The nanobody studied here covers a surface of β-strands on the chaperone NapD from Azospirillum agricola, where small, mostly nonpolar side chains lie beside a few charged ones.

The target's sequence is: MTATPETHISSLVIQHSPDRTEAVRAAASSIAGLDWCASENGKAVVTLVTASAGAVIDHIATLNAVPGVHTTTMVFHHYEPAD

The starting nanobody's sequence is: QVQLVESGGGLVQAGGSLRLSCAVSGRSISGLDIGWFRQAPGKEREFVAGIIWSVDFSYVADSAKGRFTISRDNAKNSVYLQMDSLKPEDTALYYCAASGSPDFYRLFKYGPDLYWGQGTQVTVSS

The two are predicted to dock like this:
């Protein structure tokens, strides 16, 4: 017995120390549903597909805790019924 | 209604340069994520370069890094792809594409919700 399943698609920007790029990428890539789209000079753009808005918030907190990360900003969020 | 018109393609010898233009009408490029894609015969379409407006971020794919530069000119409502040190493997139909929302997921994953131009052919002879 469940509510209609949802798919949440979020776009995030991670600002981090440029010399921490590989470590930040490794930590980010361990998050289920996260795709590392691009990275340049201490900024990384990632997308995140989750089953809930709460999962997005939890993953942002995880990213903010990674050493070298200064901010994680959600720049887009959309949800729709899951298939 | 957003319309994209590419120009600047042509035939060039290896080592040469071309500058592609993407003229945008119907909406200011401020607030649009815009990218360049290319498709060579027999290959899948691939991302070449993009600008993510909301965070002032530009990115060039590894295959073109160091050779291609993406830029914008807000006064002309246009985005450019400067292509230097061209190689025969750069031969392709080049498209610009824009997302009408601040959703760079679609720009990097390209899909039905992007606005596309008709493309401009770049041919690099050896």
């Amino acid at each position: 017995m469940t509510a209609t399943p949802e798919t949440h698609i979020s776009s995030l920007v991670i600002q981090h120390s440029p010399d921490r790029t590989e470590a930040v990428r490794a930590a980010a890539s361990s998050i289920a549903g996260l795709d590392w789209c691009a990275s340049e000079n201490g900024k990384a753009v990632v997308t995140l597909v989750t089953a809930s808005a709460g999962a997005v918030i939890d993953h942002i907190a995880t990213l903010n805790a990674v050493p070298g990360v200064h901010t994680t900003t959600m720049v887009f969020h959309h949800y729709e019924p899951a298939d | 209604q957003v319309q994209l018109v590419e120009s600047g393609g042509g035939l060039v010898q290896a080592g040469g340069s071309l500058r592609l233009s993407c003229a945008v009408s119907g909406r200011s490029i401020s607030g649009l994520d815009i990218g360049w894609f290319r498709q060579a015969p027999g290959k899948e379409r691939e991302f070449v370069a993009g600008i993510i407006w909301s965070v002032d971020f530009s990115y060039v794919a590894d295959s073109a890094k160091g050779r291609f530069t993406i830029s914008r000119d807000n006064a002309k409502n246009s985005v450019y792809l400067q292509m230097d040190s061209l190689k025969p493997e750069d031969t392709a139909l080049y498209y610009c594409a824009a997302s009408g929302s601040p959703d760079f997921y679609r720009l990097f994953k390209y899909g039905p919700d992007l606005y596309w131009g008709q493309g401009t052919q770049v041919t690099v002879s050896s």

Residues are numbered sequentially along each chain, without an antibody numbering scheme. Every structure is computed, and every outcome comes from comparing predicted interfaces rather than from measurement. Each design makes replacements in the template, the best nanobody so far, and is judged against it.

Problem: What is your verdict on phenylalanine 104 to valine with proline 102 to methionine: a predicted help to binding, a hindrance, or neither?

Solution: A predicted hindrance. In the template, Phe104 of CDR3 lies against the target's Ser11, Val45, Thr47 and Val75, while Pro102 only grazes its Val75 and Phe76. The variant cannot be placed with confidence, so its contacts are unknown. Valine may be too short to span the ring's patch, though methionine could also be responsible.

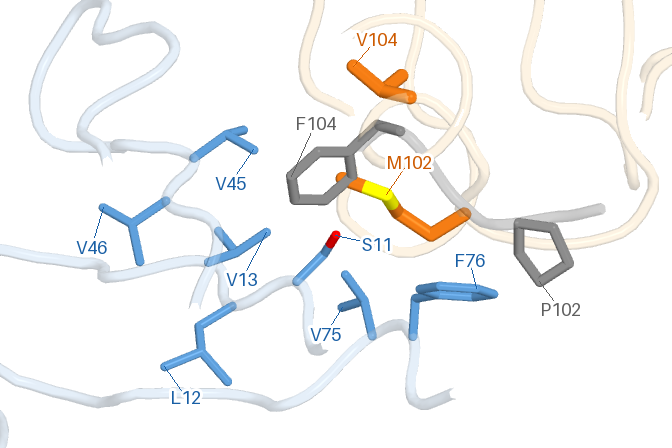
Phenylalanine 104 to valine and proline 102 to methionine near target Ser11, Val45 and Val75, with old side chains gray, new ones orange and target residues blue. Dashes in these pictures mark polar contacts in a single prediction; only those that persist from model to model count as bonds in the text.

Problem: If you tried tyrosine 59 to isoleucine with aspartate 103 to tyrosine, what would you expect for binding?

Solution: A predicted decline. Tyr59 in CDR2 rests on NapD's Ala38, and Asp103 in CDR3 on its Phe76. An aromatic partner for Phe76 sounds attractive, but no reliable binding position emerges, and neither replacement can be singled out.

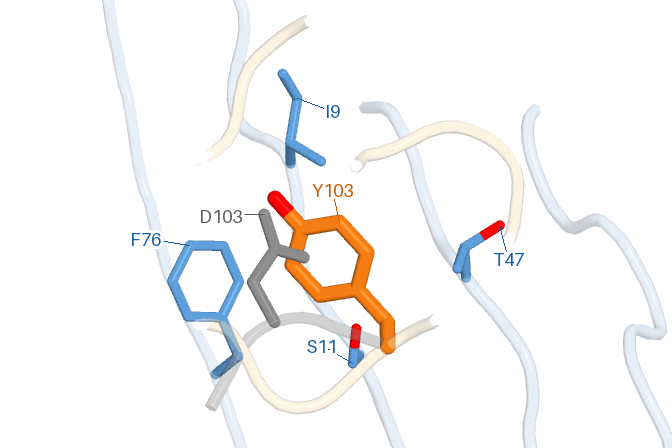
Aspartate 103 to tyrosine, with target Ile9, Ser11, Thr47 and Phe76.

Problem: After phenylalanine 57 to arginine and phenylalanine 108 to methionine, is the nanobody predicted to attach better?

Solution: No, less well. Phe57 in CDR2 spreads over the target's Ala38, Ser39, Glu40, Lys43 and Val45, and Phe108 in CDR3 covers its Cys37, Ala38 and Val45. The variant's placement is uncertain. Flexible chains may be poor substitutes for flat rings here, even though arginine could in principle pair with Glu40.

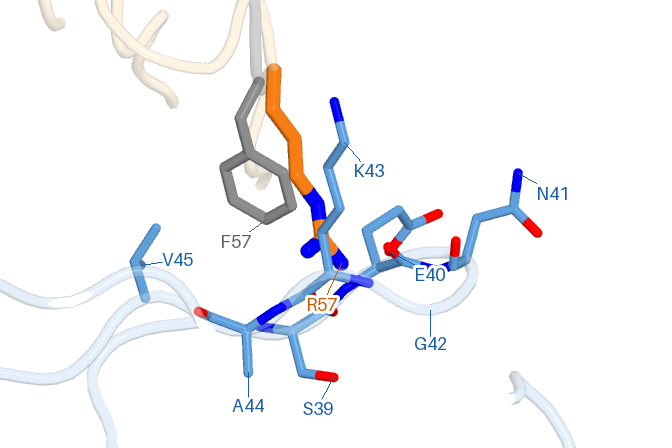
Phenylalanine 57 to arginine, laid onto the template's pose, near target Glu40, Lys43 and Val45.

Problem: How does predicted binding shift, if at all, with phenylalanine 57 to alanine, proline 102 to leucine and tyrosine 105 to valine?

Solution: It shifts downward, leaving no trustworthy pose. Alanine removes the broad ring at 57, and valine shortens the CDR3 side chain that reaches NapD's Ile9 and Thr47. Lost packing is a plausible cause, and the leucine cannot be judged separately.

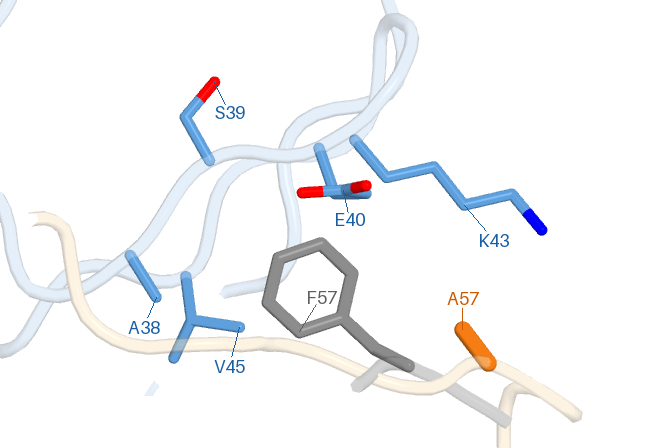
Phenylalanine 57 to alanine, with target Ala38, Ser39, Glu40, Lys43 and Val45.

Problem: Would you call proline 102 to tyrosine with phenylalanine 104 to leucine a help, a hindrance, or neither?

Solution: A hindrance to modelled binding, with the complex left uncertain. Leucine keeps position 104 hydrophobic but lacks the flat face that covers the target's Val45 and Val75. Adding a ring at 102 does not rescue the design.

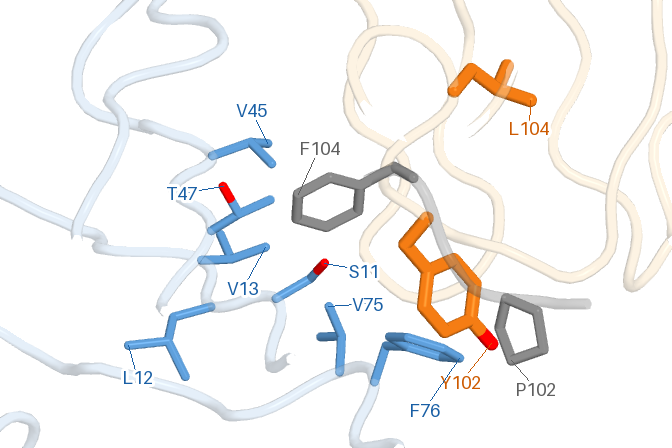
Phenylalanine 104 to leucine and proline 102 to tyrosine, near target Ser11, Val45, Val75 and Phe76.

Problem: What would you anticipate from phenylalanine 104 to tyrosine with phenylalanine 108 to leucine?

Solution: A decline in predicted binding, without a dependable pose. Both original rings touch NapD's Val45. Tyrosine adds a hydroxyl that may be hard to accommodate there, while leucine offers less surface to the target's Cys37 and Ala38.

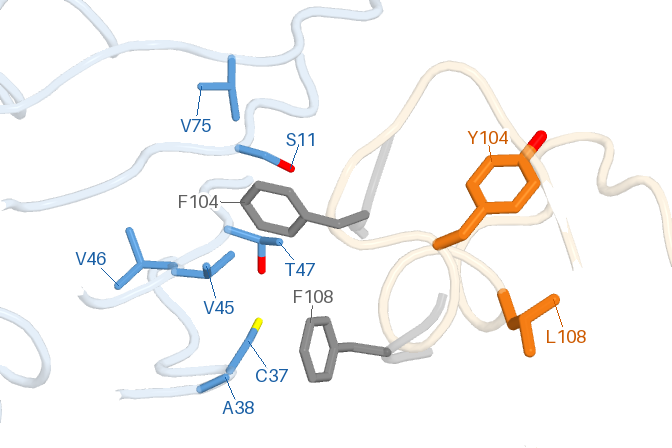
Phenylalanine 104 to tyrosine and phenylalanine 108 to leucine, around target Cys37, Val45 and Val75.

Problem: Does the nanobody attach better with phenylalanine 57 to leucine, serine 58 to histidine and aspartate 103 to isoleucine?

Solution: No, it is predicted to attach less well, and its position is unresolved. Ser58 in CDR2 only brushes the target's Glu40, so it has little contact to lose. The missing Phe57 ring is a likelier cause, although isoleucine also changes what faces NapD's Phe76.

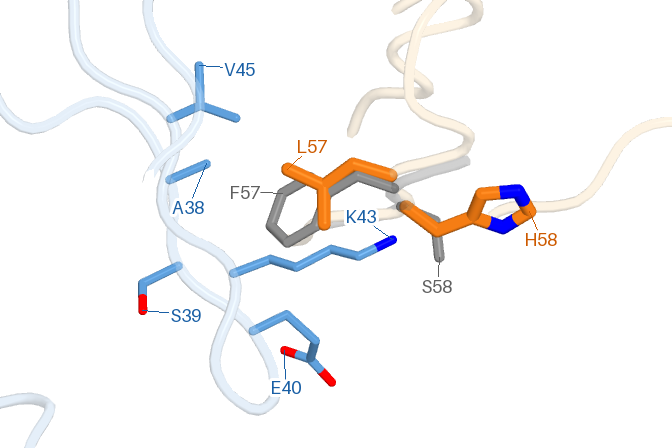
Phenylalanine 57 to leucine and serine 58 to histidine, beside target Ala38, Glu40 and Lys43.

Problem: Which way, if any, does binding move with phenylalanine 104 to leucine and phenylalanine 108 to leucine?

Solution: The prediction moves downward, and no convincing pose remains. Both side chains stay hydrophobic, so this pair suggests that the surface around the target's Val45 also needs the size or flatness of a ring, at one position at least.

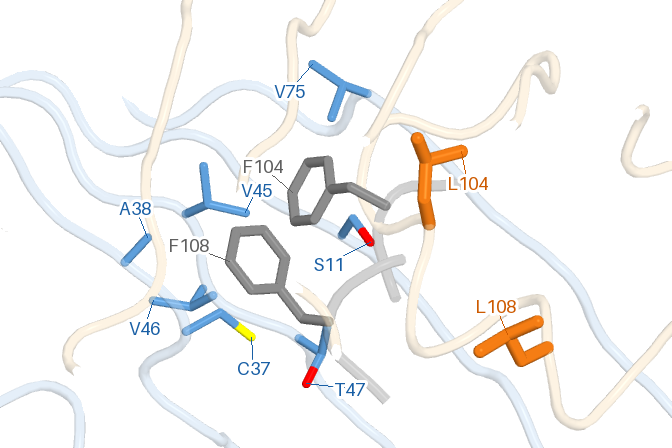
Phenylalanines 104 and 108 to leucine, around target Cys37, Val45, Thr47 and Val75.

Problem: What is your verdict on tyrosine 59 to asparagine with phenylalanine 108 to valine?

Solution: A predicted hindrance. Both template rings lean on NapD's Ala38, whose small methyl group leaves room for a large partner. The shorter replacements probably leave it poorly covered, though the model is too uncertain to show this.

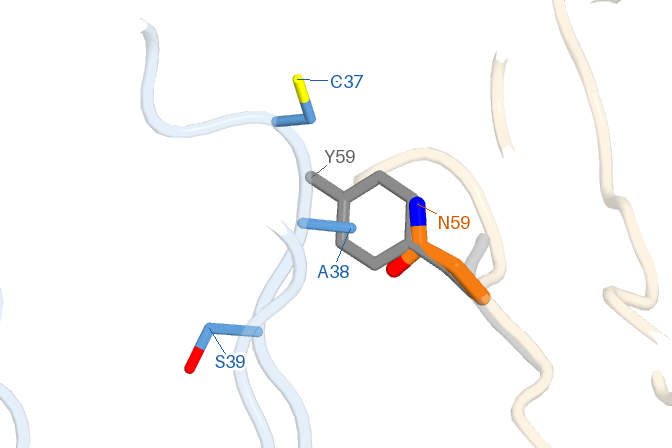
Tyrosine 59 to asparagine, beside target Cys37, Ala38 and Ser39.

Problem: If you tried aspartate 103 to glycine, phenylalanine 104 to aspartate and phenylalanine 108 to threonine, what would you expect?

Solution: A decline in computed binding, with no settled pose. Glycine removes the side chain lying on the target's Phe76, and two rings give way to small polar groups. Burying aspartate against NapD's valines would be costly, since it must shed water without gaining a charged partner.

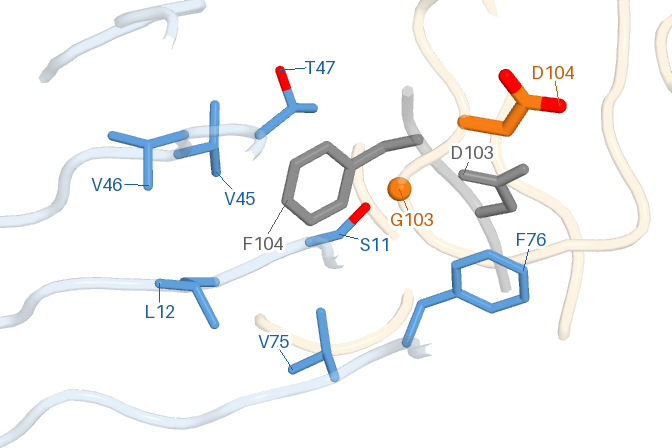
Phenylalanine 104 to aspartate and aspartate 103 to glycine, laid onto the template's pose, near target Val45, Val75 and Phe76.

Problem: After serine 58 to lysine and tyrosine 59 to tryptophan, is the nanobody predicted to attach better?

Solution: No, about as before, so the template stays. Trp59 rests on the target's Ala38 as tyrosine did, although Phe108 loses its own contact with that residue. Lys58 forms no lasting contact, even with NapD's oppositely charged Glu40. Position 59 appears to accept another large ring.

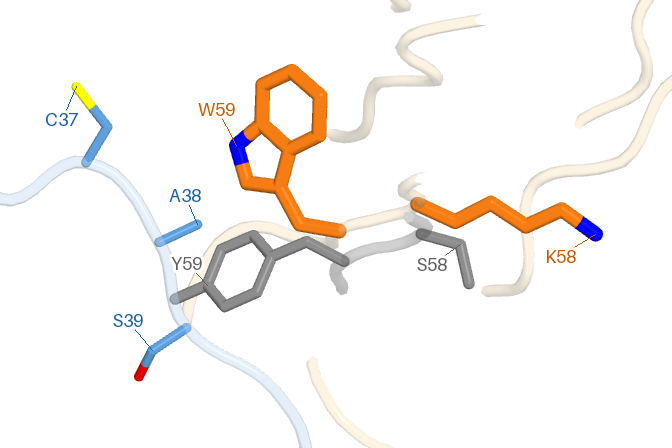
Tyrosine 59 to tryptophan and serine 58 to lysine, near target Cys37, Ala38 and Ser39.

Problem: How does predicted binding shift with glycine 31 to serine, proline 102 to leucine and tyrosine 110 to serine?

Solution: It shifts upward, and all three replacements enter the template. Where proline only grazed the target, Leu102 packs against its Val75 and makes a backbone hydrogen bond to its Ser11. Unlike proline, leucine has a backbone NH and more freedom to turn, which may help. Positions 31 in CDR1 and 110 in CDR3 make no steady contact before or after, but could act indirectly. The same leucine appeared in an earlier, poorer design, where losing Phe57 and Tyr105 may have outweighed it.

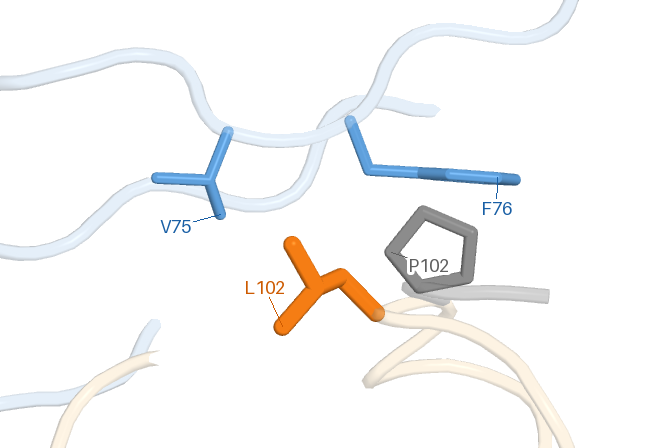
Proline 102 to leucine, beside target Val75 and Phe76.

Problem: Is phenylalanine 57 to leucine with aspartate 103 to threonine and phenylalanine 104 to tyrosine a help, a hindrance, or neither?

Solution: A predicted hindrance, with the placement in doubt. In the current template, Phe104 makes a backbone hydrogen bond to NapD's Ser11 and packs against its Ser11, Val13, Val45 and Val75. That largely nonpolar setting may not suit a hydroxyl, but the ring at 57 and the aspartate are lost too.

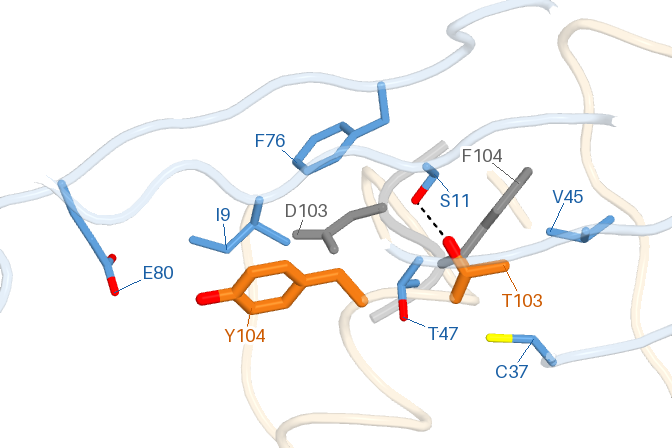
Phenylalanine 104 to tyrosine and aspartate 103 to threonine, near target Ser11, Val45, Thr47 and Phe76.

Problem: What would you anticipate from serine 101 to threonine with phenylalanine 104 to methionine?

Solution: A decline in predicted binding, and no firm pose. Ser101 in CDR3 only skims the target's Phe76, so suspicion falls mainly on position 104. Methionine is hydrophobic, but its narrow, flexible chain may cover the target's valines less well than a ring.

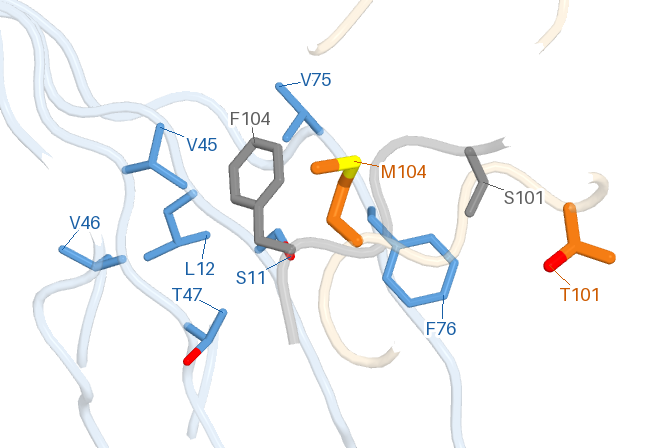
Phenylalanine 104 to methionine and serine 101 to threonine, near target Ser11, Val45, Val75 and Phe76.

Problem: Does the nanobody attach better with tyrosine 59 to phenylalanine, leucine 102 to arginine and aspartate 103 to glutamate?

Solution: No, it is predicted to attach less well, and cannot be reliably positioned. Arginine brings a charge to where leucine meets NapD's Val75, a plausible mismatch. The other replacements keep the ring over the target's Ala38 and the acid beside its Phe76, but even mild changes may contribute.

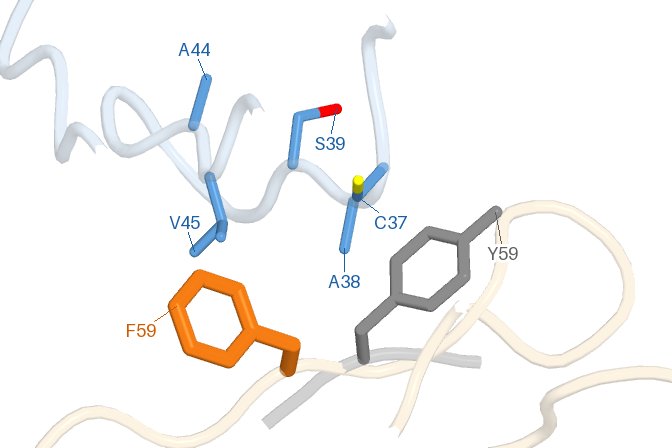
Tyrosine 59 to phenylalanine, near target Cys37, Ala38 and Ser39.

Problem: Which way, if any, does binding move with valine 55 to isoleucine and glycine 100 to arginine?

Solution: The prediction moves upward, and both replacements join the template. Gly100 in CDR3 had no steady contact, whereas Arg100 lies against the target's Phe76; arginine's long chain and flat, charged tip generally suit an aromatic face. Ile55 in CDR2 keeps the backbone hydrogen bond to NapD's Lys43 but here loses valine's packing on its Val13. Elsewhere, the binder's Lys109 gains packing on target Asp35, and its Ile52 loses packing on target Val45. Arg100 is a plausible source of the gain, though it is not tested alone.

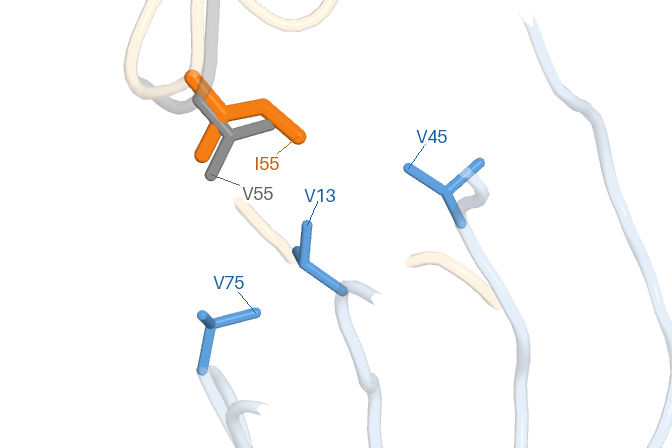
Valine 55 to isoleucine, with target Val13, Val45 and Val75.

Problem: What is your verdict on phenylalanine 57 to tryptophan, aspartate 103 to alanine and arginine 106 to histidine?

Solution: A large predicted hindrance, with no credible pose. Tryptophan may be too bulky for phenylalanine's place along the target's Ala38 to Val45 stretch, and alanine offers its Phe76 less surface than aspartate. Arg106 in CDR3 has no steady contact, so any effect there may be indirect.

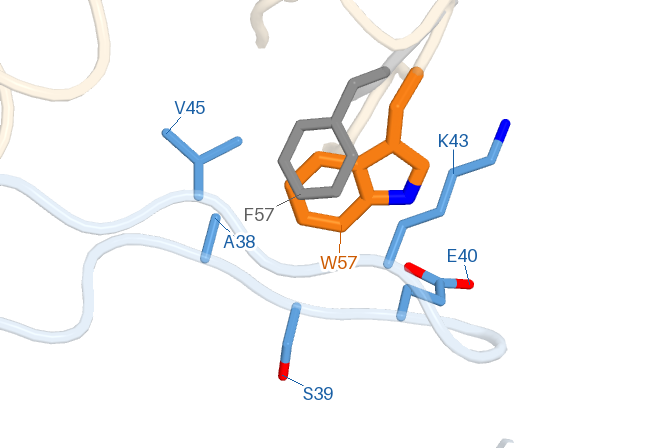
Phenylalanine 57 to tryptophan, with target Ala38, Ser39, Glu40, Lys43 and Val45.

Problem: If you tried serine 101 to proline with proline 112 to lysine, what would you expect?

Solution: A large improvement in predicted binding, and both replacements are carried forward. The contacts do not explain it: Pro101 only skims NapD's Phe76, as serine did, and position 112 in CDR3 has no lasting contact either way. Proline restricts the backbone, so gaining one and losing another might favor the loop's bound shape.

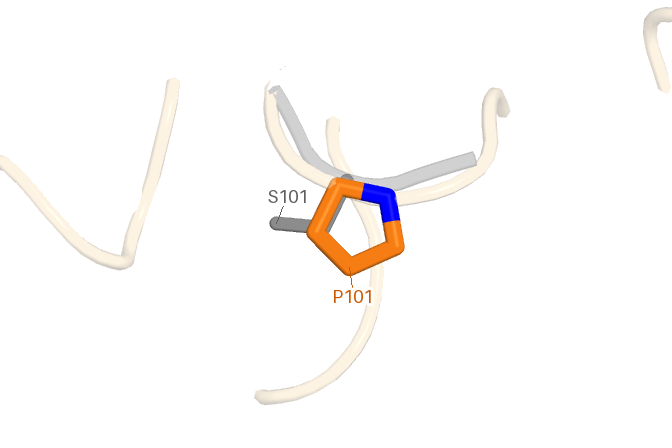
Serine 101 to proline, with no target residue close enough to be drawn.

Problem: After isoleucine 52 to phenylalanine and leucine 102 to tyrosine, is the nanobody predicted to attach better?

Solution: No, less well. Tyr102 keeps the backbone hydrogen bond to the target's Ser11 and the packing on its Val75, and also reaches its Phe76. However, Phe52 in CDR2 loses isoleucine's faint touch on NapD's Val45, and Phe108 stops packing on that valine too. The added bulk may disturb the fit around Val45 more than the new contact repays.

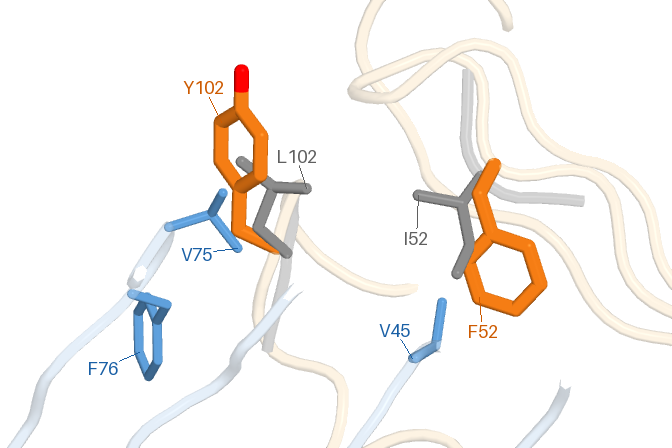
Leucine 102 to tyrosine and isoleucine 52 to phenylalanine, near target Val45, Val75 and Phe76.

The best design is the template that results from serine 101 to proline and proline 112 to lysine. It also carries Ser31, Ile55, Arg100, Leu102 and Ser110. Its interface is modelled with confidence, and it is predicted to bind far better than the starting nanobody.

Its sequence is: QVQLVESGGGLVQAGGSLRLSCAVSGRSISSLDIGWFRQAPGKEREFVAGIIWSIDFSYVADSAKGRFTISRDNAKNSVYLQMDSLKPEDTALYYCAASRPLDFYRLFKSGKDLYWGQGTQVTVSS

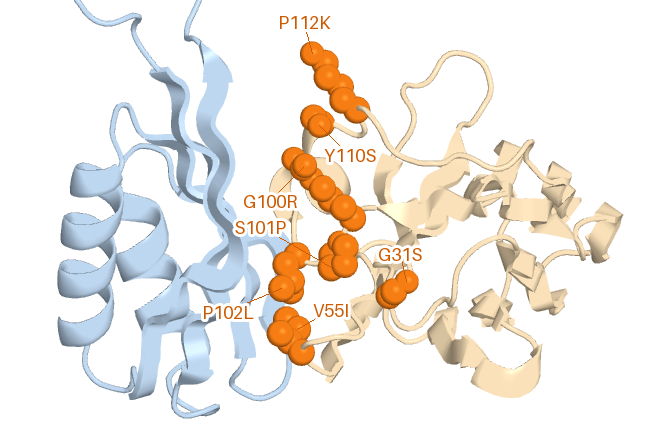
The whole final complex, with the target pale blue, the binder pale orange and side chains that differ from the start as orange spheres.

For this surface of NapD, the predictions favor the binder's Phe57, Phe104 and Phe108 gathered around the target's Val45. Every design that replaces one fares worse, whether with an aliphatic, polar or different aromatic side chain, though always alongside other replacements. The best design flanks them with Tyr59 on target Ala38, where tryptophan also seems tolerated, and Tyr105 on target Ile9, Thr47 and Val49. Ile55 packs on NapD's Val13 in this model and keeps its backbone hydrogen bond to Lys43, while Lys109 supplies a positive charge for a salt bridge with target Asp35.

The predictions also favor leucine at 102, against the target's Val75 and hydrogen bonded through the backbone to its Ser11, with Arg100 and Asp103 against its Phe76. Pro101 and Lys112 are favored as a pair, for reasons the contacts leave open. They argue for keeping the central phenylalanines and Asp103 unchanged, and for avoiding charge against the target's valines or extra bulk that may disturb the packing on Val45.